An arginine on one of the target's helices stands out in a site otherwise rich in glutamate and aspartate. The target is a DUF2087 domain-containing protein from a Bacillota bacterium, and the sequence may cover just one domain.

Target sequence: MEKKEKVLQTFMPGGQVKAWPAKLSKQLVILDELARDFELGISYEEKEVNDIIANRYEDYCLVRRMFVDLGFMRRENGVYQLLPEQNWPTYVGEE

Starting binder sequence: SLSPEQEARIKQLLSQVNAADREFRRVMQRLKRLRRQGGSEEAIQEQKREGNELLEQIRALIAELREAGMDPEYVEAYEEQLARFERNLAAQ

Folding the sequences together gives this model.
């Protein structure tokens, strides 16, 4: 919990991603925060996903790809859906 | 330097501002959907009311962060984001 807050203060001051961390563990903290902008049970077109991410960070393609690759979202037939939080990767070791 | 009590209060306030920030962003998403789908003016105004309430909450939380002793540079970042939110909602 303290580690999450330090990462967010460093890389997401004011809720905007200012820099992308080099370490995956810190990237997962950022991704976890960004994923929370999405709602379960909503189907998103790719442009909607891009627009929502772009409100936080300009490199929306990177984030969108990582969401799918790391298990925050699934993509099927051009449609994105947030996965339940229990499916998301853990960060800063096991909880 | 900040006391343990000040640090604990700042962490609590940051958790609250981040939650309100997420809820506001979801309000903006709903407004965009309502306008795209031809939603009623009543539904749009209700979302705007909810958005304004969240902005007032965020403003109060940022003021509490400043009073609790948060680094002014970080407080400024939250104030800048609040200003962007206010402009975005006003444009709806």
């Amino acid at each position: 919990m303290e580690k999450k807050e330090k990462v967010l203060q460093t890389f997401m001051p004011g809720g905007q991603v200012k820099a992308w961390p080099a370490k995956l563990s810190k990237q997962l903290v950022i991704l976890d925060e960004l994923a929370r902008d999405f709602e379960l049970g909503i189907s998103y077109e790719e442009k909607e996903v891009n627009d929502i991410i772009a409100n936080r960070y300009e490199d929306y393609c990177l984030v969108r790809r990582m969401f799918v690759d790391l298990g925050f979202m699934r993509r099927e037939n051009g449609v994105y859906q947030l996965l339940p939080e229990q499916n998301w990767p853990t960060y800063v070791g096991e909880e | 330097s900040l006391s343990p009590e000040q640090e604990a209060r700042i962490k609590q306030l940051l958790s609250q501002v981040n939650a309100a920030d997420r809820e506001f962003r979801r309000v903006m998403q709903r407004l965009k959907r309502l306008r795209r789908q031809g939603g009623s003016e009543e539904a749009i105004q209700e979302q705007k009311r909810e958005g304004n309430e969240l902005l007032e909450q965020i403003r109060a939380l940022i003021a509490e962060l400043r009073e609790a002793g948060m680094d002014p540079e970080y407080v400024e970042a939250y104030e800048e984001q609040l200003a962007r939110f206010e402009r975005n909602l006003a444009a709806q």

The 92-residue minibinder meets that arginine, target Arg56, with its first helix, while its third helix touches target Gln9, Pro13, Gly14 and Gln16. Each step mutates the binder, starting from the best design so far. All structures and binding effects here are predicted by computer, not measured in a laboratory.

## Step 1: position 11

Where does the Lys11 to Ile variant stand against the starting design in predicted binding?

Prediction: Ahead, so the mutation is kept. In the first helix, Lys11 lies against target Glu2 and Glu5 and forms a salt bridge with Glu2. Isoleucine gives up the bridge but touches both, plus target Lys6. Binder Leu14 and Ser15 also reach target Glu5, while binder Gln81 leaves target Gln16. The added packing may outweigh the lost charge pair.

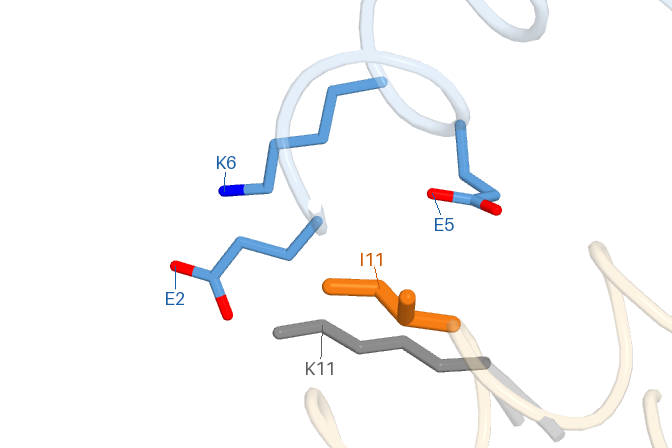
Binder Lys11 to Ile near target Glu2, Glu5 and Lys6, with the old side chain gray, the new one orange and target residues blue. The close-ups each come from a single predicted structure, whose polar contacts are dashed; the text goes by what most predictions agree on, which may be fewer bonds.

## Step 2: position 22

Does Arg22 to Lys weaken predicted binding?

Prediction: Yes, greatly. Arg22, midway along the first helix, pairs with target Glu33 and rests against target Arg36, close to the positive target Lys4. Lysine keeps the charge, yet the variant has no reliable pose, so contacts cannot explain the drop.

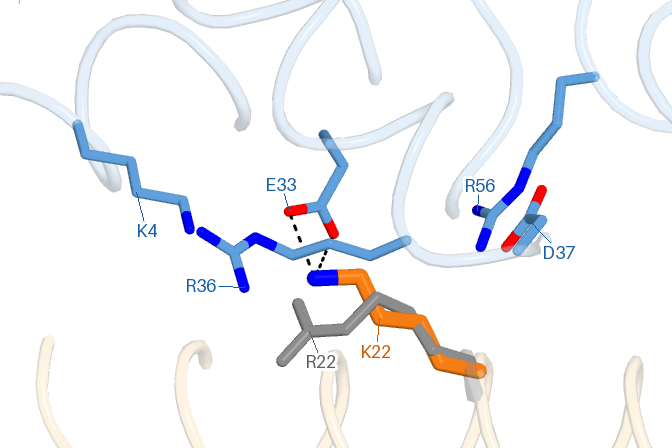
Binder Arg22 to Lys near target Lys4, Glu33 and Arg36.

## Step 3: position 7

Would Glu7 to Lys make a stronger or a weaker candidate?

Prediction: Much weaker, it seems. Early in the first helix, Glu7 forms a salt bridge with target Lys6, whereas lysine finds no lasting partner. Binder Arg26 also loses touch with target Asp37. Replacing attraction with like charges is a plausible cause.

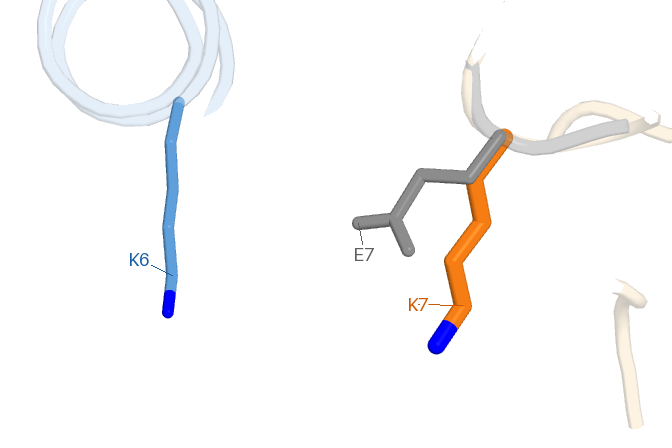
Binder Glu7 to Lys near target Lys6.

## Step 4: positions 25 and 30

Is Arg25 to Gly with Arg30 to Gln better, worse or a tie?

Prediction: Far worse, with no dependable pose. Arg25 hydrogen-bonds to target Gln16 and the backbone of target Asn55, and lies against target Arg56 despite their like charges. Arg30 pairs with target Glu39. Glycine removes a side chain and can loosen a helix, and glutamine removes a charge; either could matter.

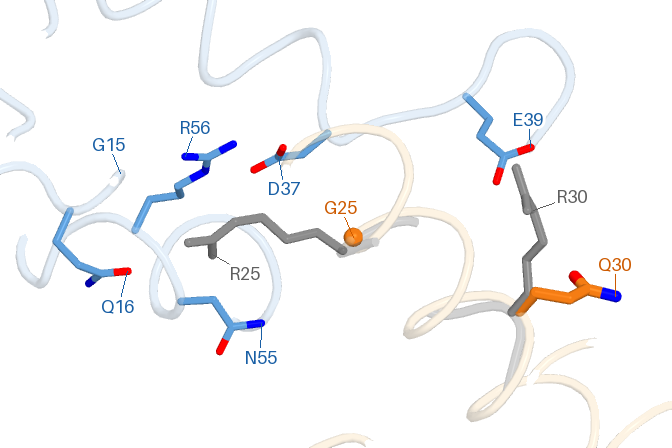
Binder Arg25 to Gly and Arg30 to Gln, overlaid on the earlier pose near target Gln16, Glu39, Asn55 and Arg56.

## Step 5: positions 21, 22 and 29

Where does a variant with Asp21 to Trp, Arg22 to Lys and Gln29 to Arg stand against the best design so far?

Prediction: Far behind, and its placement is uncertain. Asp21 normally pairs with target Arg56, which tryptophan cannot do by charge. Gln29 hydrogen-bonds to the backbone of target Asp37 and touches target Ile52. Since Lys22 already fares badly alone, the other mutations cannot be judged.

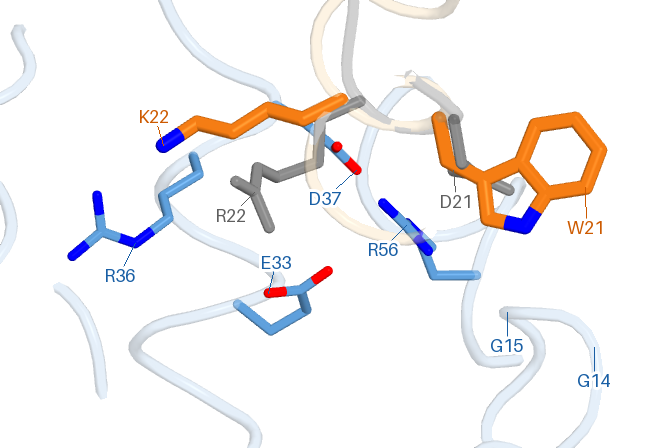
Binder Arg22 to Lys and Asp21 to Trp, overlaid on the earlier pose near target Glu33, Arg36 and Arg56.

## Step 6: position 21

Does Asp21 to Met make this a weaker binder?

Prediction: Yes, much weaker, with no trustworthy pose. Uncharged methionine cannot replace the salt bridge to target Arg56. The aspartate may also offset the repulsion between that arginine and binder Arg25.

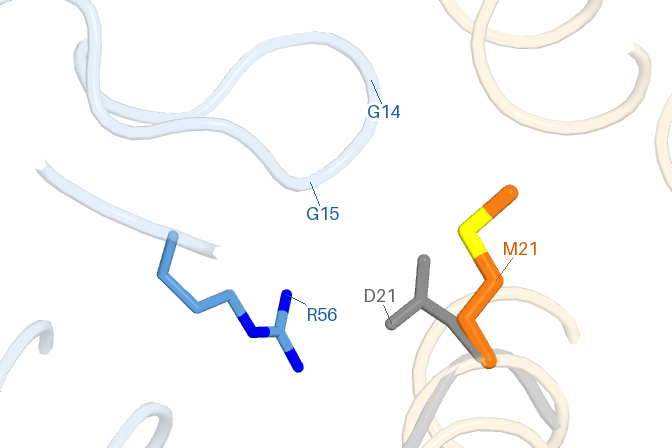
Binder Asp21 to Met, overlaid on the earlier pose near target Gly14, Gly15 and Arg56.

## Step 7: positions 7, 11 and 26

Would Glu7 to Pro, Ile11 to His and Arg26 to Gln together give a stronger or a weaker candidate?

Prediction: Far weaker, it seems, and no clear pose emerges. Glu7 and Ile11 both contact target Lys6, while Arg26 hydrogen-bonds to the backbone of target Arg36 and lies along target Asp37 and Glu39. Proline may distort the helix and glutamine drops a charge beside acidic residues, but their effects cannot be separated.

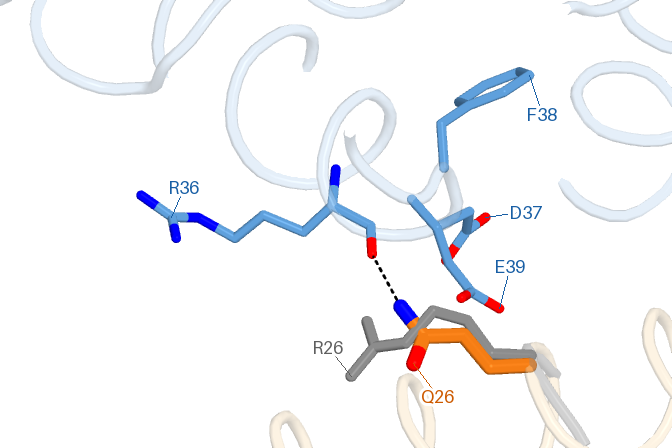
Binder Arg26 to Gln near target Arg36, Asp37, Phe38 and Glu39.

## Step 8: position 36

Which label fits binder Arg36 to Asn: better, worse or tie?

Prediction: Worse, by a wide margin. Late in the first helix, this arginine forms a salt bridge with target Glu48. Asparagine holds no steady contact, probably because it lacks both the reach and the charge.

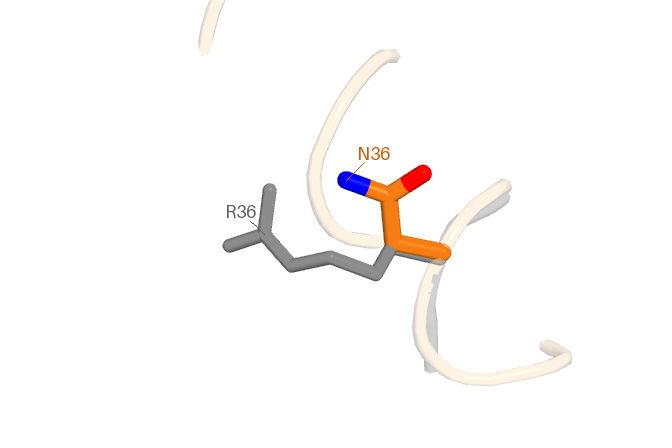
Binder Arg36 to Asn, with the old binder overlaid on the new pose.

## Step 9: positions 25 and 33

How does Arg25 to Tyr with Arg33 to Gln compare with the best design so far?

Prediction: Far behind, without a credible pose. Tyrosine is unlikely to reproduce Arg25's hydrogen bonds to target Gln16 and Asn55, and glutamine cannot keep Arg33's salt bridge with target Glu48. Either loss could be responsible.

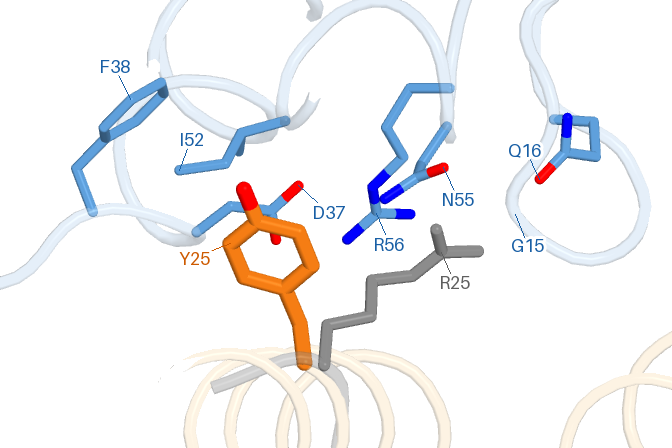
Binder Arg25 to Tyr, overlaid on the earlier pose near target Gln16, Asn55 and Arg56.

## Step 10: positions 11 and 29

Does Ile11 to Ser with Gln29 to Asn weaken predicted binding?

Prediction: No, it strengthens it, and both mutations are kept. Serine trades isoleucine's contacts with target Glu2, Glu5 and Lys6 for one with target Met1. The shorter Asn29 retains the hydrogen bond to target Asp37's backbone and the contact with target Ile52. Binder Arg25 now also touches target Asp37, which may reflect a closer fit, though neither mutation can be credited alone.

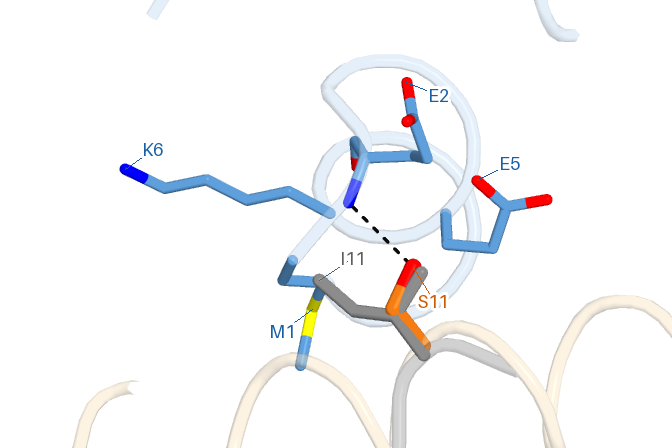
Binder Ile11 to Ser near target Met1, Glu2, Glu5 and Lys6.

## Step 11: positions 11 and 22

Would Ser11 to Met with Arg22 to Lys be a stronger or a weaker candidate?

Prediction: Much weaker, it seems. Met11 leaves target Met1 and only grazes target Glu5, Lys6 and Gln9. Lys22 keeps the salt bridge to target Glu33 and the contact with target Arg36, and binder Arg25 gains a hydrogen bond to target Gly15's backbone. These contacts do little to explain so large a drop.

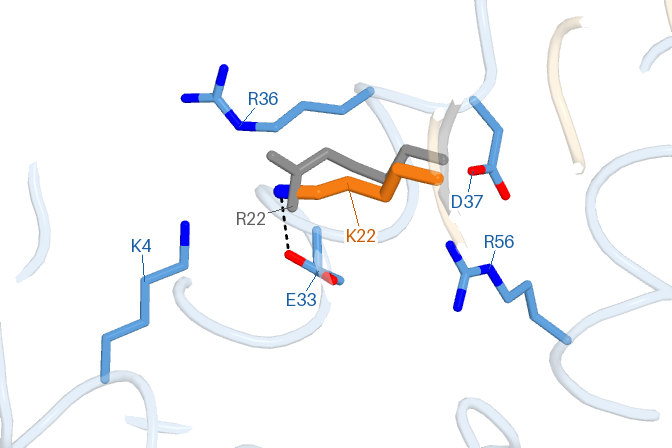
Binder Arg22 to Lys near target Glu33, Arg36 and Asp37.

## Step 12: positions 14, 22 and 26

Is the combination of Leu14 to Glu, Arg22 to Lys and Arg26 to Ala better, worse or a tie?

Prediction: Far worse, with no reliable pose. Glutamate puts a charge where Leu14 nestles against target Met1 and Gln9, and alanine removes Arg26's reach to target Arg36, Asp37 and Glu39. Lys22 again confounds the comparison.

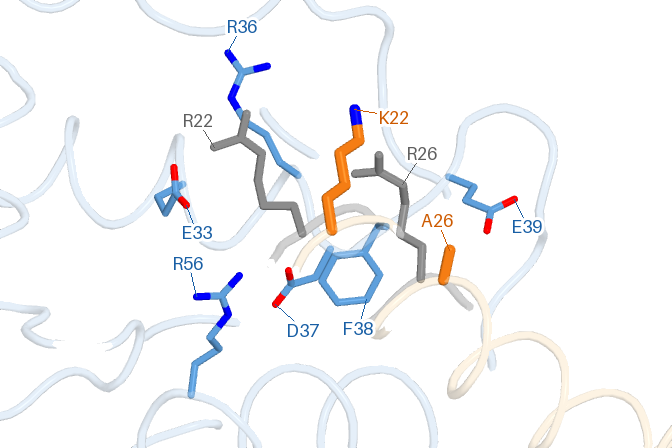
Binder Arg22 to Lys and Arg26 to Ala near target Glu33, Arg36, Asp37 and Glu39.

## Step 13: positions 29, 70 and 74

Where do Asn29 to Arg, Met70 to Tyr and Tyr74 to Val leave the binder relative to the best design so far?

Prediction: Far behind. Arg29 preserves the contacts with target Asp37 and Ile52, and Tyr70, in a loop, touches target Gln9 as methionine does. In the third helix, however, the small Val74 only brushes target Gln9 and Pro13, where tyrosine sits against both. Binder Arg22 also stops packing against target Glu33. Lost packing may contribute, but no mutation is isolated.

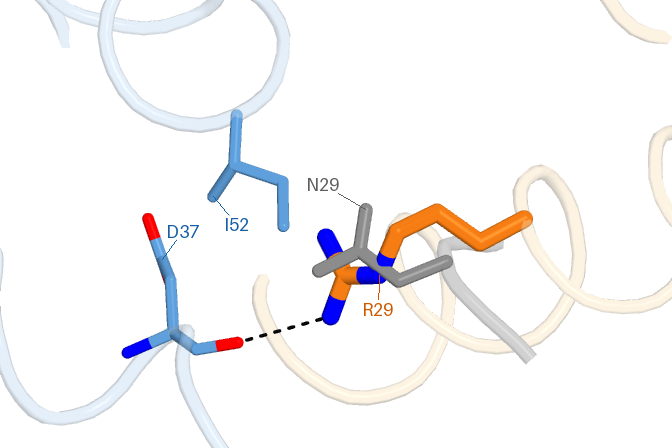
Binder Asn29 to Arg near target Asp37 and Ile52.

## Step 14: positions 18, 22 and 31

Do Asn18 to Arg, Arg22 to Tyr and Leu31 to Ile make this a weaker binder?

Prediction: No, a stronger one, and all three are carried forward. Asn18 hardly reaches target Leu8 and Glu33. Arginine lies against both and forms salt bridges with target Glu5 and Glu33, despite target Lys4 nearby. Tyr22 gives up the bridge to Glu33 but rests on target Arg36 without charge repulsion. Position 31 has no steady target contact before or after, and binder Arg26 gains a hydrogen bond to target Phe38's backbone. Moving the positive charge from 22 to 18 may suit this patch, though the mutations are only assessed together.

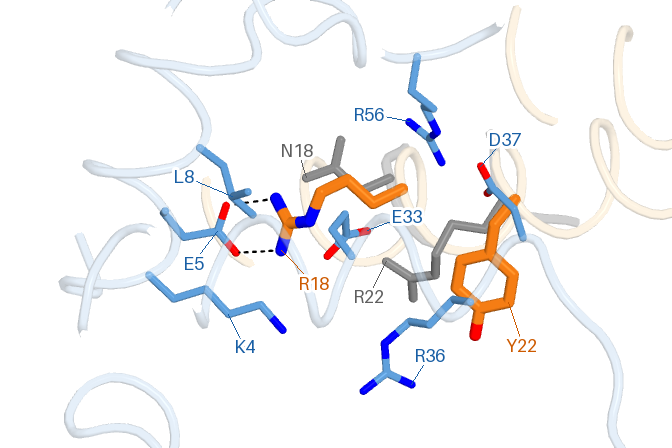
Binder Arg22 to Tyr and Asn18 to Arg near target Glu5, Leu8, Glu33 and Arg36.

## Step 15: positions 14 and 21

Would Leu14 to Arg with Asp21 to Trp give a stronger or a weaker candidate?

Prediction: Far weaker, it seems. Arg14 loses leucine's contact with target Gln9 and just skims target Glu5, while Trp21 has no lasting contact to replace the bridge to target Arg56. Binder Tyr22 gains a hydrogen bond to target Glu33, but binder Arg18 loses its bridge there and binder Arg25 its bond to target Gln16. The disruption appears to spread along the helix.

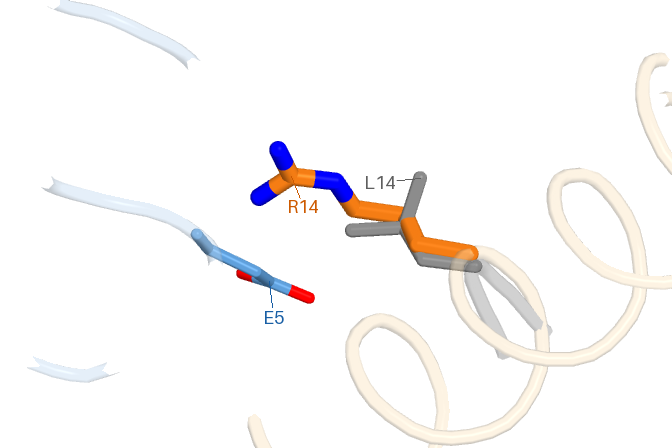
Binder Leu14 to Arg near target Glu5, with the old binder overlaid on the new pose.

## Step 16: positions 10 and 21

Does Ile10 to Glu with Asp21 to Glu count as better, worse or a tie?

Prediction: Far worse. Neither residue at position 10 holds a target contact. Glu21 keeps the negative charge yet loses the bridge to target Arg56. Binder Arg18's bridge to target Glu33 also goes, as do binder Arg25's hydrogen bonds to target Gln16 and Asn55. Aspartate's shorter length may matter, although Glu10 could instead disturb the binder's fold.

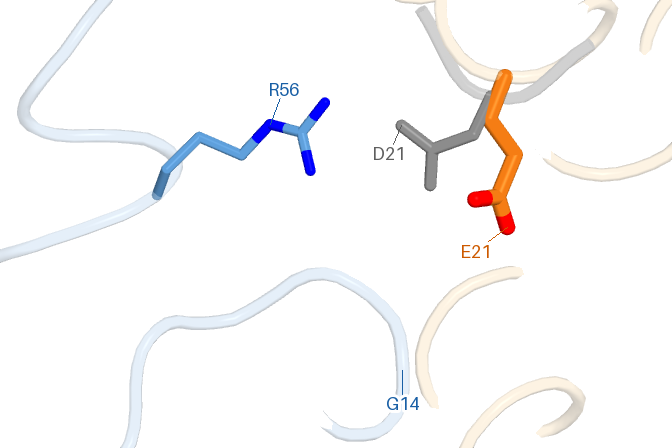
Binder Asp21 to Glu near target Gly14 and Arg56.

## What this target wants

The best design overall comes from step 14 and carries Ser11, Arg18, Tyr22, Asn29 and Ile31. It is predicted to bind far better than the start, with a confidently modelled interface.

Final binder sequence: SLSPEQEARISQLLSQVRAADYEFRRVMNRIKRLRRQGGSEEAIQEQKREGNELLEQIRALIAELREAGMDPEYVEAYEEQLARFERNLAAQ

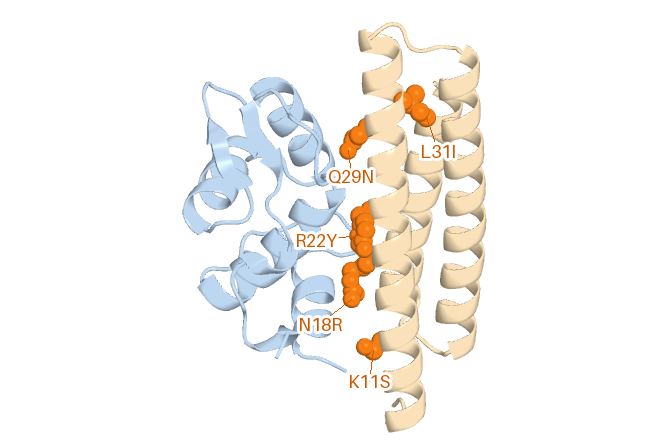
The final complex, with the target pale blue, the binder pale orange and side chains that differ from the start as orange spheres.

The predictions favor a first helix whose arginines meet the target's acidic residues: Arg18 at target Glu5 and Glu33, Arg30 at target Glu39, and Arg33 and Arg36 at target Glu48. Binder Arg25, Arg26 and Asn29 supply hydrogen bonds, largely to the target's backbone. Opposite the target's own arginines, the favored residues are aspartate at 21, facing Arg56, and, alongside binder Arg18, tyrosine at 22, facing Arg36. Binder Leu14, Tyr74, Ala77 and Tyr78 provide uncharged packing against target Gln9, Pro13 and Gly14.

The clearest things to avoid, each predicted to be costly alone, are lysine at 7 or 22, methionine at 21 and asparagine at 36. Every variant that replaces binder Asp21, Arg25 or Arg26 also fares far worse, though mostly with other mutations present.